A glutamate sits in an exposed-looking stretch of sequence between a proline and a methionine, its negative charge set among the oily side chains of a loop. That loop belongs to the target, a Trm112 family protein from Archaea, and the binder designed against it is a nanobody of 126 residues.

Target sequence: MREGFRIKRKLMDILACPIDKYYPLELHVFEEKEEIVEGLIVCPKCLRWYPIRDEIPEMLPDELREEKDDLPFLEKWKDRIPKKILLEGKPFNLRKKAET

Starting nanobody: QVQLVESGGGLVQAGGSLRLSCAVSGRISSRHLFGWFRQAPGKEREFVATIYSKGDKSLYADSVKGRFTISRDTAKNMVFLQMNSLKIEDTALYYCAVRFNYGYTDVTDEPYYNYWGQGTQVTVSS

This is the structural model for those sequences.
């Protein structure tokens, strides 16, 4: 039994960026069964990205984001994530590694 | 089906310290925010602090920064608020709350916390 709010495609009709309030956000689905299991929600205005992990969107402000969790997520899905987000995404991105 | 029970409130002199505890029971998602809110007599309930379930990152209201520390014991399923350098204006009923993450809302906004405790009274005297 899950008490969290699962992400569905229809929910994208009402989701706005928690930082700049921009709507609509972009949804990228990486793994899906009956629900979206893994994915990425992107604000096209500020380039902040929000992971969907185990069906739960983690739409946290920058102050609560953890680099140690965010960078591995980007690495795991880098072949599926838009290059713009990998290089310019906020709050964390892979720009250092891409420059080598 | 989530229950939150606060404890540790009481009477304390200004400049003193107090530690609030929140026991969490029931099933919650692996990703959530715990928060402390407070309500002084005649005032609206206001945000105090929040901590994310997966990290050690915390967010505080400006009025308590540097004096209060939110923390969590995952093994015991407890949340704490260490309150130091207490002021008379910290007198309030303190609530523990939990929220599951959703988009488009401010993490300090009271209406988006899913479950609440009944509160524990903190009274700071001169």
């Amino acid at each position: 039994m899950r008490e969290g709010f699962r992400i569905k495609r229809k929910l994208m009709d009402i989701l706005a960026c928690p930082i700049d309030k921009y709507y609509p956000l972009e949804l990228h689905v990486f793994e899906e069964k009956e629900e979206i299991v893994e994915g990425l929600i992107v604000c096209p205005k500020c380039l902040r990205w929000y992971p969907i992990r185990d069906e739960i969107p983690e739409m946290l402000p920058d102050e609560l984001r953890e680099e140690k969790d965010d960078l591995p997520f980007l690495e795991k899905w880098k072949d599926r994530i838009p290059k713009k987000i990998l290089l310019e995404g906020k709050p964390f991105n892979l720009r250092k590694k891409a420059e080598t | 089906q989530v229950q939150l029970v606060e404890s540790g409130g009481g009477l304390v002199q200004a400049g003193g310290s107090l530690r609030l505890s929140c026991a969490v029971s029931g099933r919650i998602s692996s990703r959530h925010l715990f928060g402390w809110f407070r309500q002084a007599p005649g005032k609206e309930r206001e945000f105090v602090a929040t901590i994310y379930s997966k990290g050690d990152k915390s967010l505080y209201a400006d009025s308590v920064k540097g004096r209060f520390t939110i923390s969590r014991d995952t093994a015991k399923n407890m949340v704490f608020l260490q309150m130091n350098s207490l002021k008379i204006e910290d007198t309030a009923l303190y609530y523990c709350a939990v929220r599951f993450n959703y988009g488009y809302t401010d993490v300090t906004d009271e209406p988006y916390y899913n479950y609440w405790g009944q509160g524990t009274q903190v009274t700071v005297s001169s």

Residues are numbered sequentially along each chain, with no antibody numbering scheme. Nothing here is measured: the structures are computed, and the effect of each substitution is inferred from how a prediction rates the interface. Each trial is built on and compared with the current lead, which at first is the starting nanobody.

Would one regret ordering the nanobody with asparagine in place of Tyr52, in CDR2? Probably, since predicted binding gets worse. The substitution trades an aromatic ring for a small amide. Neither the starting design nor the variant settles reliably on the target, so no contact explains the drop.

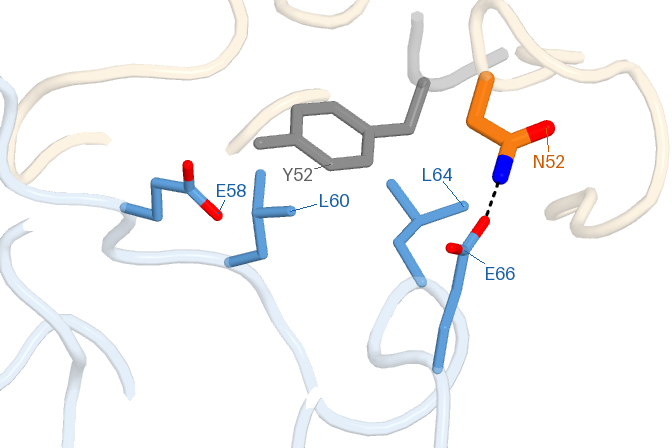
Asparagine in place of binder Tyr52, with the old side chain gray, the new one orange and target Glu58, Leu60, Leu64 and Glu66 blue. Throughout, dashed lines are the polar contacts of just the one model drawn; only those that persist from model to model count as bonds in the text.

Will proline in place of Leu59, also in CDR2, let the binder engage the target more strongly? No, it is predicted to engage less strongly. Proline restricts the backbone and removes a hydrogen bond donor, but with both placements uncertain, the cause stays unknown.

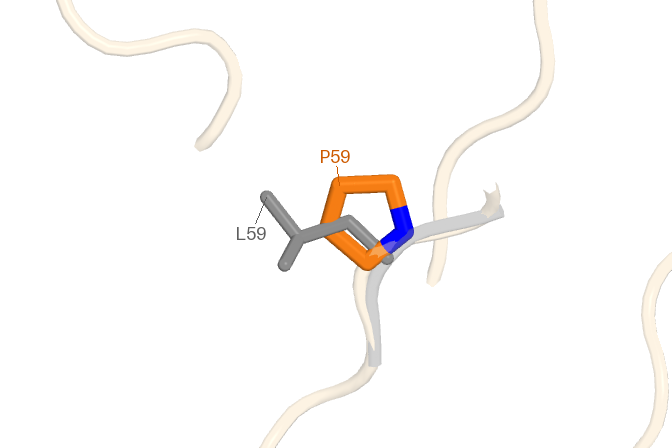
Proline in place of binder Leu59, with the old binder laid onto the new pose and no target residue near enough to draw.

Is binding gained or reduced with tyrosine in place of Asp56 in CDR2, together with isoleucine in place of Phe100 in CDR3? It is reduced in the prediction. The binder loses a negative charge and moves an aromatic ring from one loop to another, still without docking convincingly. Neither substitution can be blamed alone.

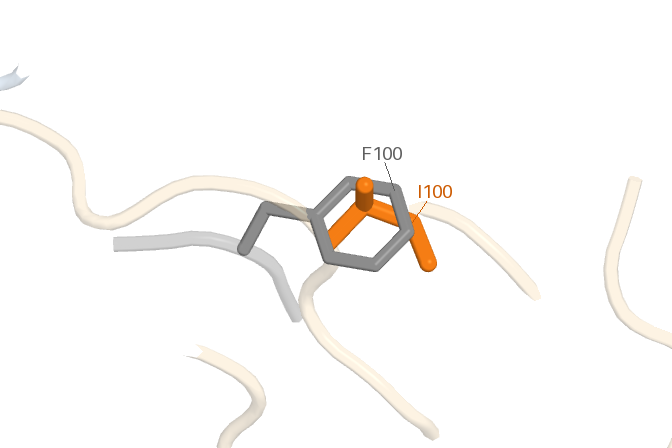
Isoleucine in place of binder Phe100, with the old binder laid onto the new pose and no target residue within drawing range.

Is glutamine in place of Tyr115, at the end of CDR3, predicted to strengthen or weaken binding? It is predicted to weaken it. A flexible polar side chain replaces the ring, and there are no trustworthy contacts to compare.

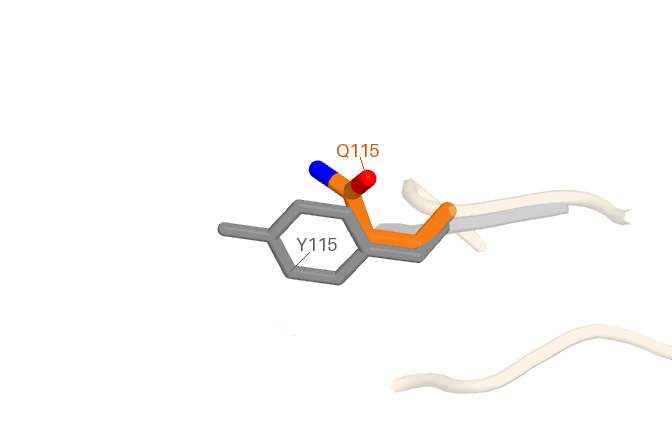
Glutamine in place of binder Tyr115, with the old binder laid onto the new pose and no target residue close enough to show.

Is proline in place of Arg31, in CDR1, expected to raise or lower affinity? It is expected to do neither. The arginine has no dependable placement at this stage, and the proline only grazes target Glu58. The starting design remains the current lead.

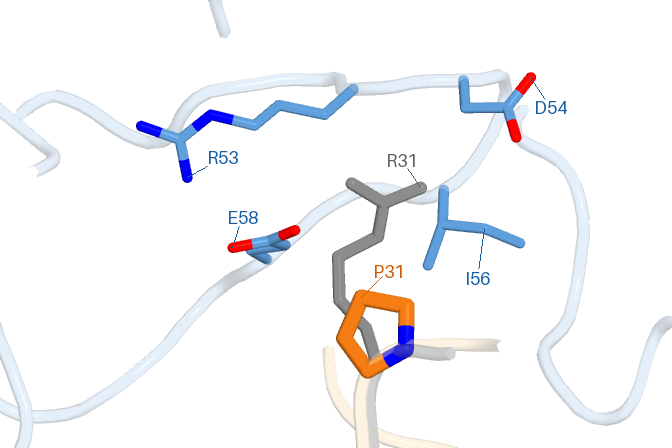
Proline in place of binder Arg31, with target Arg53, Asp54, Ile56 and Glu58.

Is arginine in place of Tyr115 a neutral change for binding? No, it is predicted to be detrimental. Both polar replacements at this CDR3 position fare worse than tyrosine. The ring may help support the loop, but the docking is too uncertain to show that.

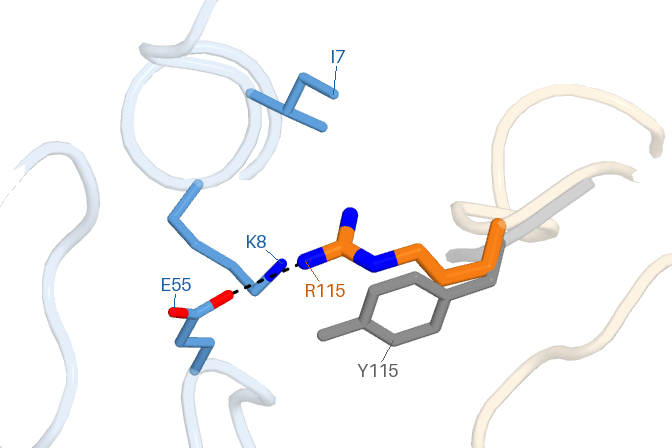
Arginine in place of binder Tyr115, with the old binder laid onto the new pose and target Ile7, Lys8 and Glu55 drawn.

Would leucine in place of Phe100 be an order to regret? Probably, as modelled binding gets worse. This CDR3 position stays hydrophobic while losing its ring. The binder still finds no reliable seat, leaving the result unexplained.

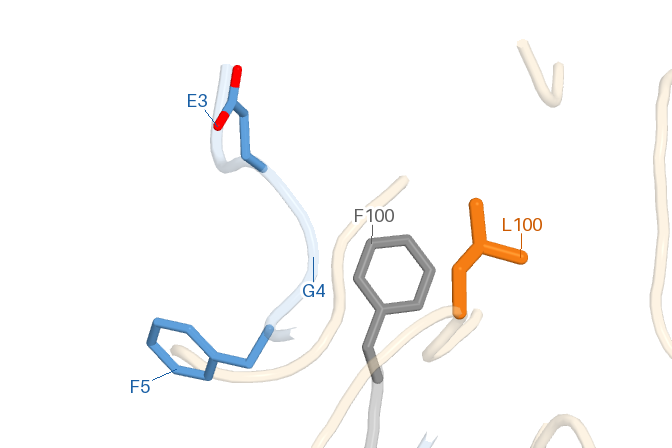
Leucine in place of binder Phe100, with target Glu3, Gly4 and Phe5.

Will phenylalanine in place of Tyr52 give a firmer hold on the target? No, the predicted hold is weaker. Only the hydroxyl is removed. Since asparagine also fares worse, this CDR2 position may prefer ring and hydroxyl together, though no dependable contact confirms it.

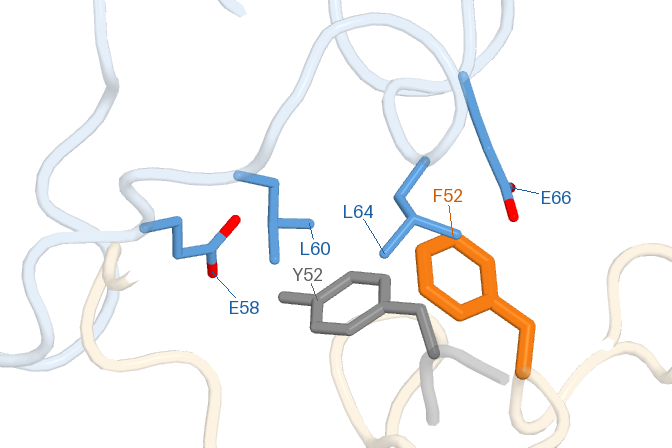
Phenylalanine in place of binder Tyr52, with target Glu58, Leu60, Leu64 and Glu66.

Is binding gained or reduced with threonine in place of Arg31? Computed binding is reduced. CDR1 gives up a long, positively charged side chain for a short, neutral one. Proline removes the same charge without a penalty, so charge alone is no explanation, and the pose remains unresolved.

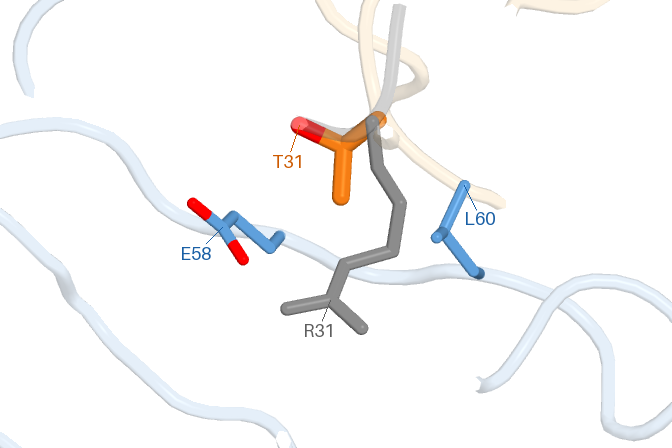
Threonine in place of binder Arg31, with the old binder laid onto the new pose and target Glu58 and Leu60 drawn.

Is leucine in place of Tyr102, in CDR3, predicted to strengthen or weaken binding? It is predicted to strengthen it. Where the tyrosine version has no settled position, binder Leu102 rests against target Glu58 and forms a main-chain hydrogen bond with target Met59. A nonpolar side chain plausibly sits more easily against this loop, letting the two backbones meet. This variant becomes the current lead.

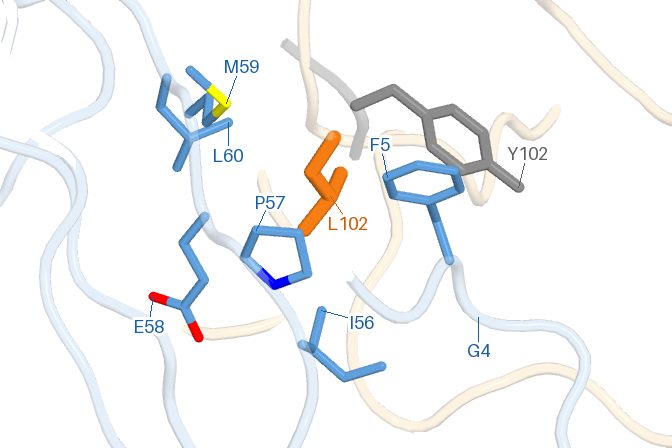
Leucine in place of binder Tyr102, with the target loop from Ile56 to Leu60, plus Gly4 and Phe5.

Is arginine in place of Lys57, in CDR2, expected to enhance or reduce affinity? It is expected to leave it about the same. The lysine lies against target Leu64 and Glu66. Arginine keeps those contacts, adds one with Glu63, and hydrogen bonds to the backbones of Glu63 and Arg65, while its own backbone bonds to Glu66. The extra bonds bring no clear benefit, perhaps because they replace bonds to water, and lysine stays.

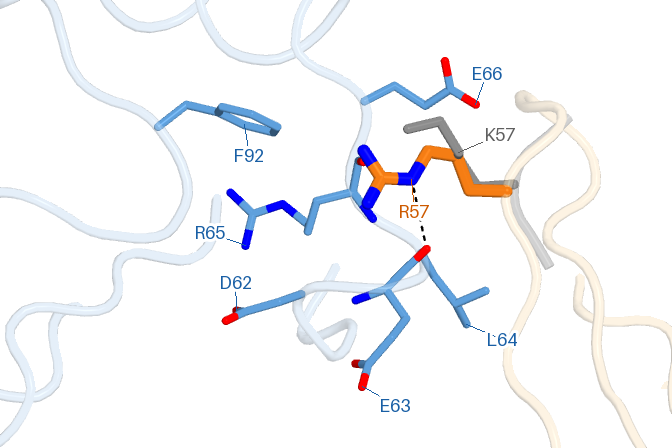
Arginine in place of binder Lys57, with target Asp62 through Glu66 and Phe92.

Is phenylalanine in place of Leu102 neutral as far as binding goes? Yes, it is about neutral in the prediction. The ring leans on target Ile56 and Leu60, giving up leucine's contact with Glu58 and the main-chain bond to Met59. New hydrophobic packing may offset those losses. Since a ring is tolerated, the original tyrosine's drawback may be its hydroxyl rather than its size. The current lead keeps leucine.

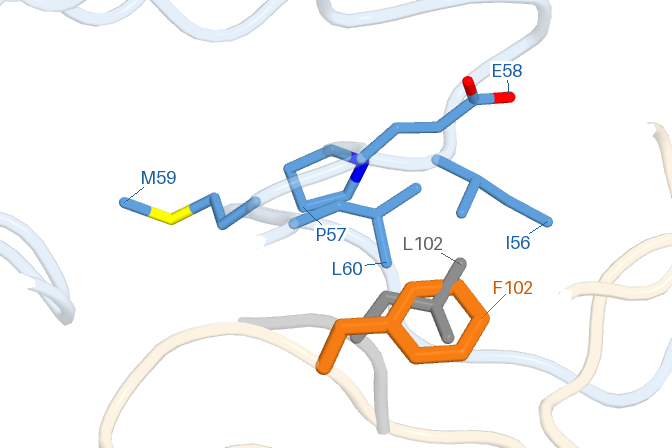
Phenylalanine in place of binder Leu102, with target Ile56, Pro57, Glu58, Met59 and Leu60.

Would one regret ordering histidine in place of Arg27 along with arginine in place of Leu33, both in CDR1? Very likely, because predicted binding gets far worse. In the current lead, Arg27 just brushes target Met1, while Leu33 nestles against target Leu60. The variant no longer docks reliably. A charge forced onto that hydrophobic contact is a plausible cause, but the two substitutions are not separated.

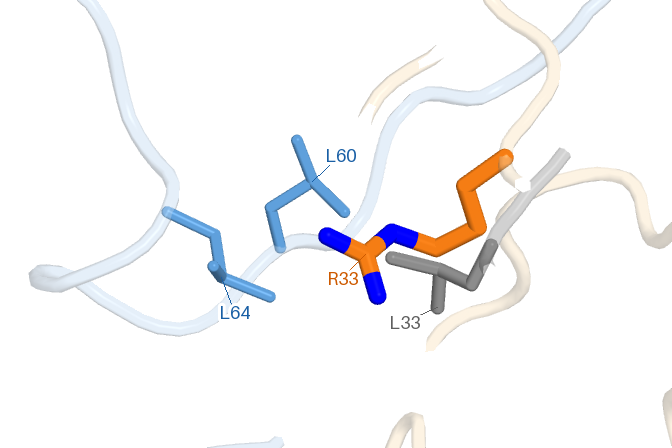
Arginine in place of binder Leu33, with target Leu60 and Leu64.

Will arginine in place of both Leu33 in CDR1 and Tyr104 in CDR3 let the binder engage more strongly? No, it is predicted to engage far less strongly. Binder Leu33 covers target Leu60, and Tyr104 lies on target Phe5 and Leu15; with two arginines, the defined pose disappears. Both nonpolar patches would be poor homes for a charge. Arginine at 33 is common to this trial and the previous one, which casts suspicion on it, although it is never tested alone.

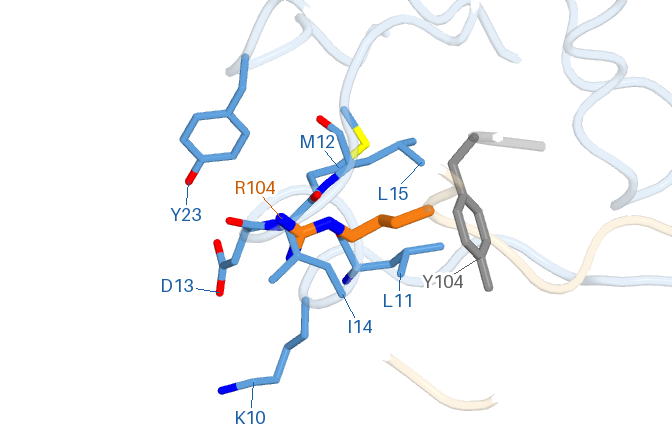
Arginine in place of binder Tyr104, with the variant laid onto the earlier design's pose and target Lys10 through Leu15 and Tyr23 drawn.

Is binding gained or reduced with methionine in place of Phe100 and alanine in place of Gly103, both in CDR3? It is gained, according to the prediction. Phe100 skims target Glu3, Gly4 and Phe5, and methionine skims only Phe5. Gly103 hardly reaches target Pro57 and Met59, whereas alanine sets its methyl group against Phe5. Elsewhere, binder Arg31 gains packing on target Glu58, and binder Lys57 bonds to the backbone of target Arg65. Alanine may fill a small gap and steady the loop, but the credit belongs to the pair, and both enter the current lead.

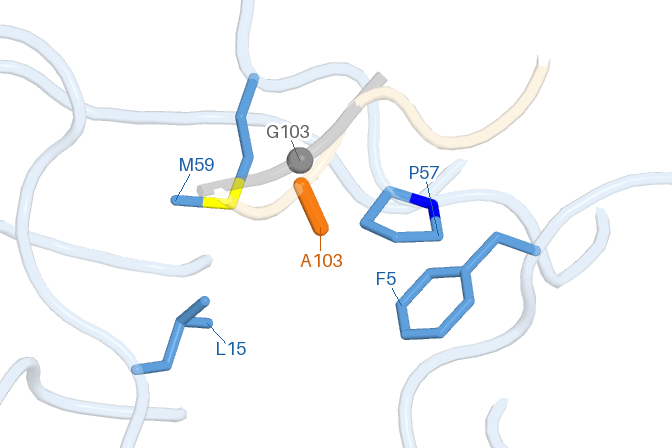
Alanine in place of binder Gly103, with target Phe5, Leu15, Pro57 and Met59.

Is phenylalanine in place of Ala103 predicted to strengthen or weaken binding? It is predicted to weaken it. The ring keeps the contact with target Phe5 and also reaches Ile7, Leu11, Leu15, Pro57 and Met59, while binder Val107 picks up target Leu64. However, binder Tyr104 loses target Leu11, Lys57 loses its bond to the Arg65 backbone, and binder Asp56 comes near the like-charged target Glu66. The bulky ring seems to win its contacts by shifting the rest of the interface, so alanine is retained.

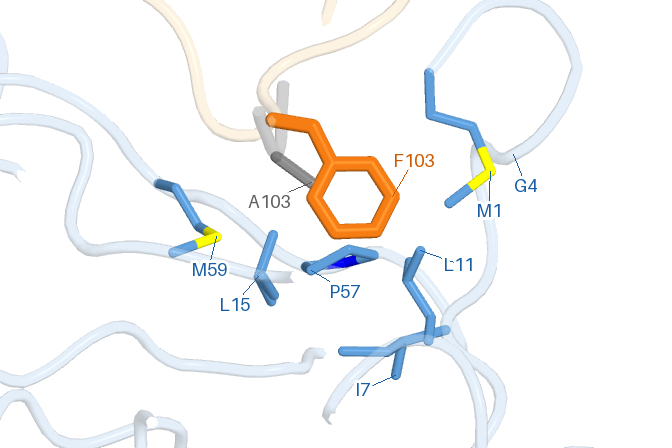
Phenylalanine in place of binder Ala103, with target residues including Ile7, Leu11, Leu15, Pro57 and Met59.

Are isoleucine in place of Leu102 and tyrosine in place of Val107, together in CDR3, expected to enhance or reduce affinity? They are expected to reduce it sharply. Isoleucine preserves the packing on target Glu58 and the main-chain bond to Met59, and adds Ile56. Tyrosine sits on target Pro61, as valine does. These contacts do not account for the loss, and neither substitution can be singled out.

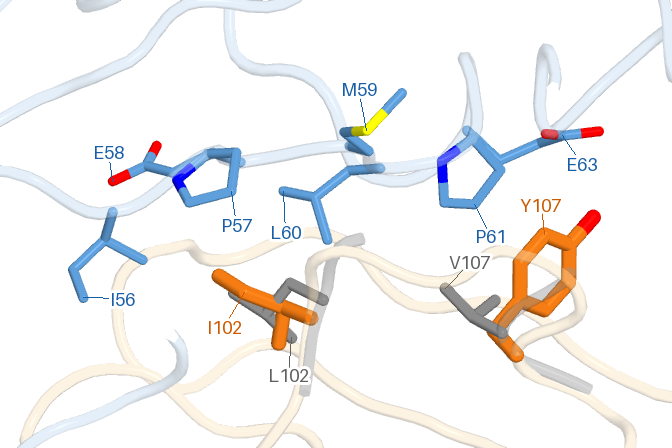
Isoleucine in place of binder Leu102 and tyrosine in place of Val107, with target Ile56 through Pro61 and Glu63.

Is phenylalanine in place of Arg31 a neutral change? No, it is predicted to be strongly detrimental. In the current lead, this CDR1 arginine forms a salt bridge with target Glu58, hydrogen bonds to the backbone of target Arg53, and lies along Arg53, Ile56 and Glu58. Phenylalanine packs against Asp54, Ile56 and Glu58 but can make neither polar interaction. Binder Tyr104 also loses target Leu11, while Val107 gains Leu64. This acidic spot appears to want a positive partner once the binder is seated; the harmless proline substitution was made before arginine had any dependable contacts to lose.

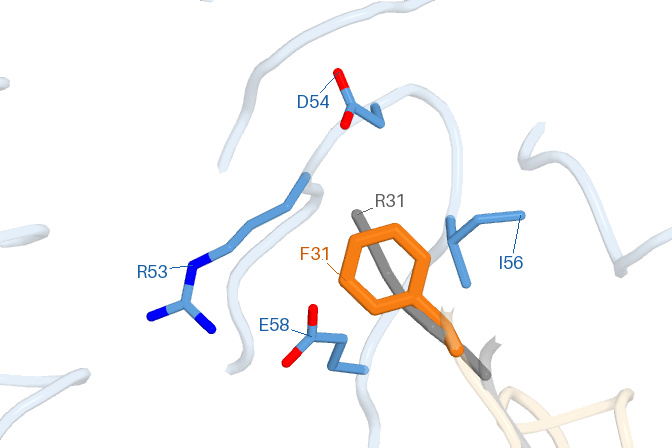
Phenylalanine in place of binder Arg31, with target Arg53, Asp54, Ile56 and Glu58.

Would asparagine in place of Gly55, in CDR2, be an order to regret? No, it improves predicted binding. Glycine makes only a glancing contact with target Glu66, while asparagine hydrogen bonds to the backbone of target Leu64. Binder Lys54 gains a salt bridge with target Glu58, though it also nears the positive Arg53, and Leu102 gains packing on target Leu60. In exchange, Arg31 stops packing on Arg53, Tyr52 loses a hydrogen bond to Glu58, and Asp56 loses its backbone bond to Glu66. The new amide probably anchors CDR2 in a better overall fit, and it joins the current lead.

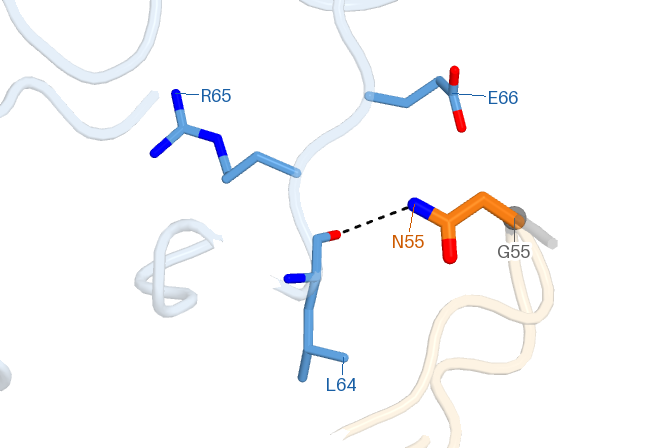
Asparagine in place of binder Gly55, with target Leu64, Arg65 and Glu66.

The best design overall therefore has asparagine in place of Gly55, methionine in place of Phe100, leucine in place of Tyr102 and alanine in place of Gly103. Its predicted binding is far better than that of the start, although confidence in the modelled interface is only moderate.

Final nanobody: QVQLVESGGGLVQAGGSLRLSCAVSGRISSRHLFGWFRQAPGKEREFVATIYSKNDKSLYADSVKGRFTISRDTAKNMVFLQMNSLKIEDTALYYCAVRMNLAYTDVTDEPYYNYWGQGTQVTVSS

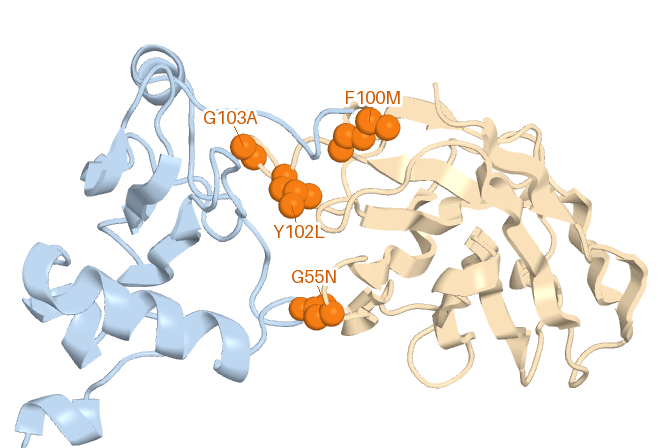
The whole final complex, with the target pale blue, the binder pale orange and the side chains that differ from the start as orange spheres.

The predictions favor a binder that meets the target loop around Glu58 with both charge and hydrophobic packing. Binder Arg31 forms salt bridges with target Asp54 and Glu58 and bonds to the Arg53 backbone, and Lys54 gives Glu58 another positive partner. Beside them, binder Leu33, Tyr52 and Leu102 cover target Leu60, with Leu102 also pairing its backbone with Met59. Position 102 takes leucine or phenylalanine in preference to tyrosine.

Position 103 favors a small side chain, with alanine finally resting on target Pro57 and Met59. Binder Tyr104 offers a ring to target Ile14 and Leu15, and Val107 a compact nonpolar surface to Pro61 and Leu64. In CDR2, Leu59 lies against target Glu63, while asparagine at 55 and lysine at 57 bond to the backbones of Leu64 and Arg65, with arginine doing about as well at 57.

The predictions argue against phenylalanine at 31 or 103 and, on evidence from paired substitutions only, against arginine on the hydrophobic contacts at 33 and 104 or isoleucine at 102 combined with tyrosine at 107. More tentatively, they favor leaving Tyr52, Leu59 and Tyr115 alone. Extra contacts at one position are not enough, since the favored designs also keep the surrounding interface well fitted.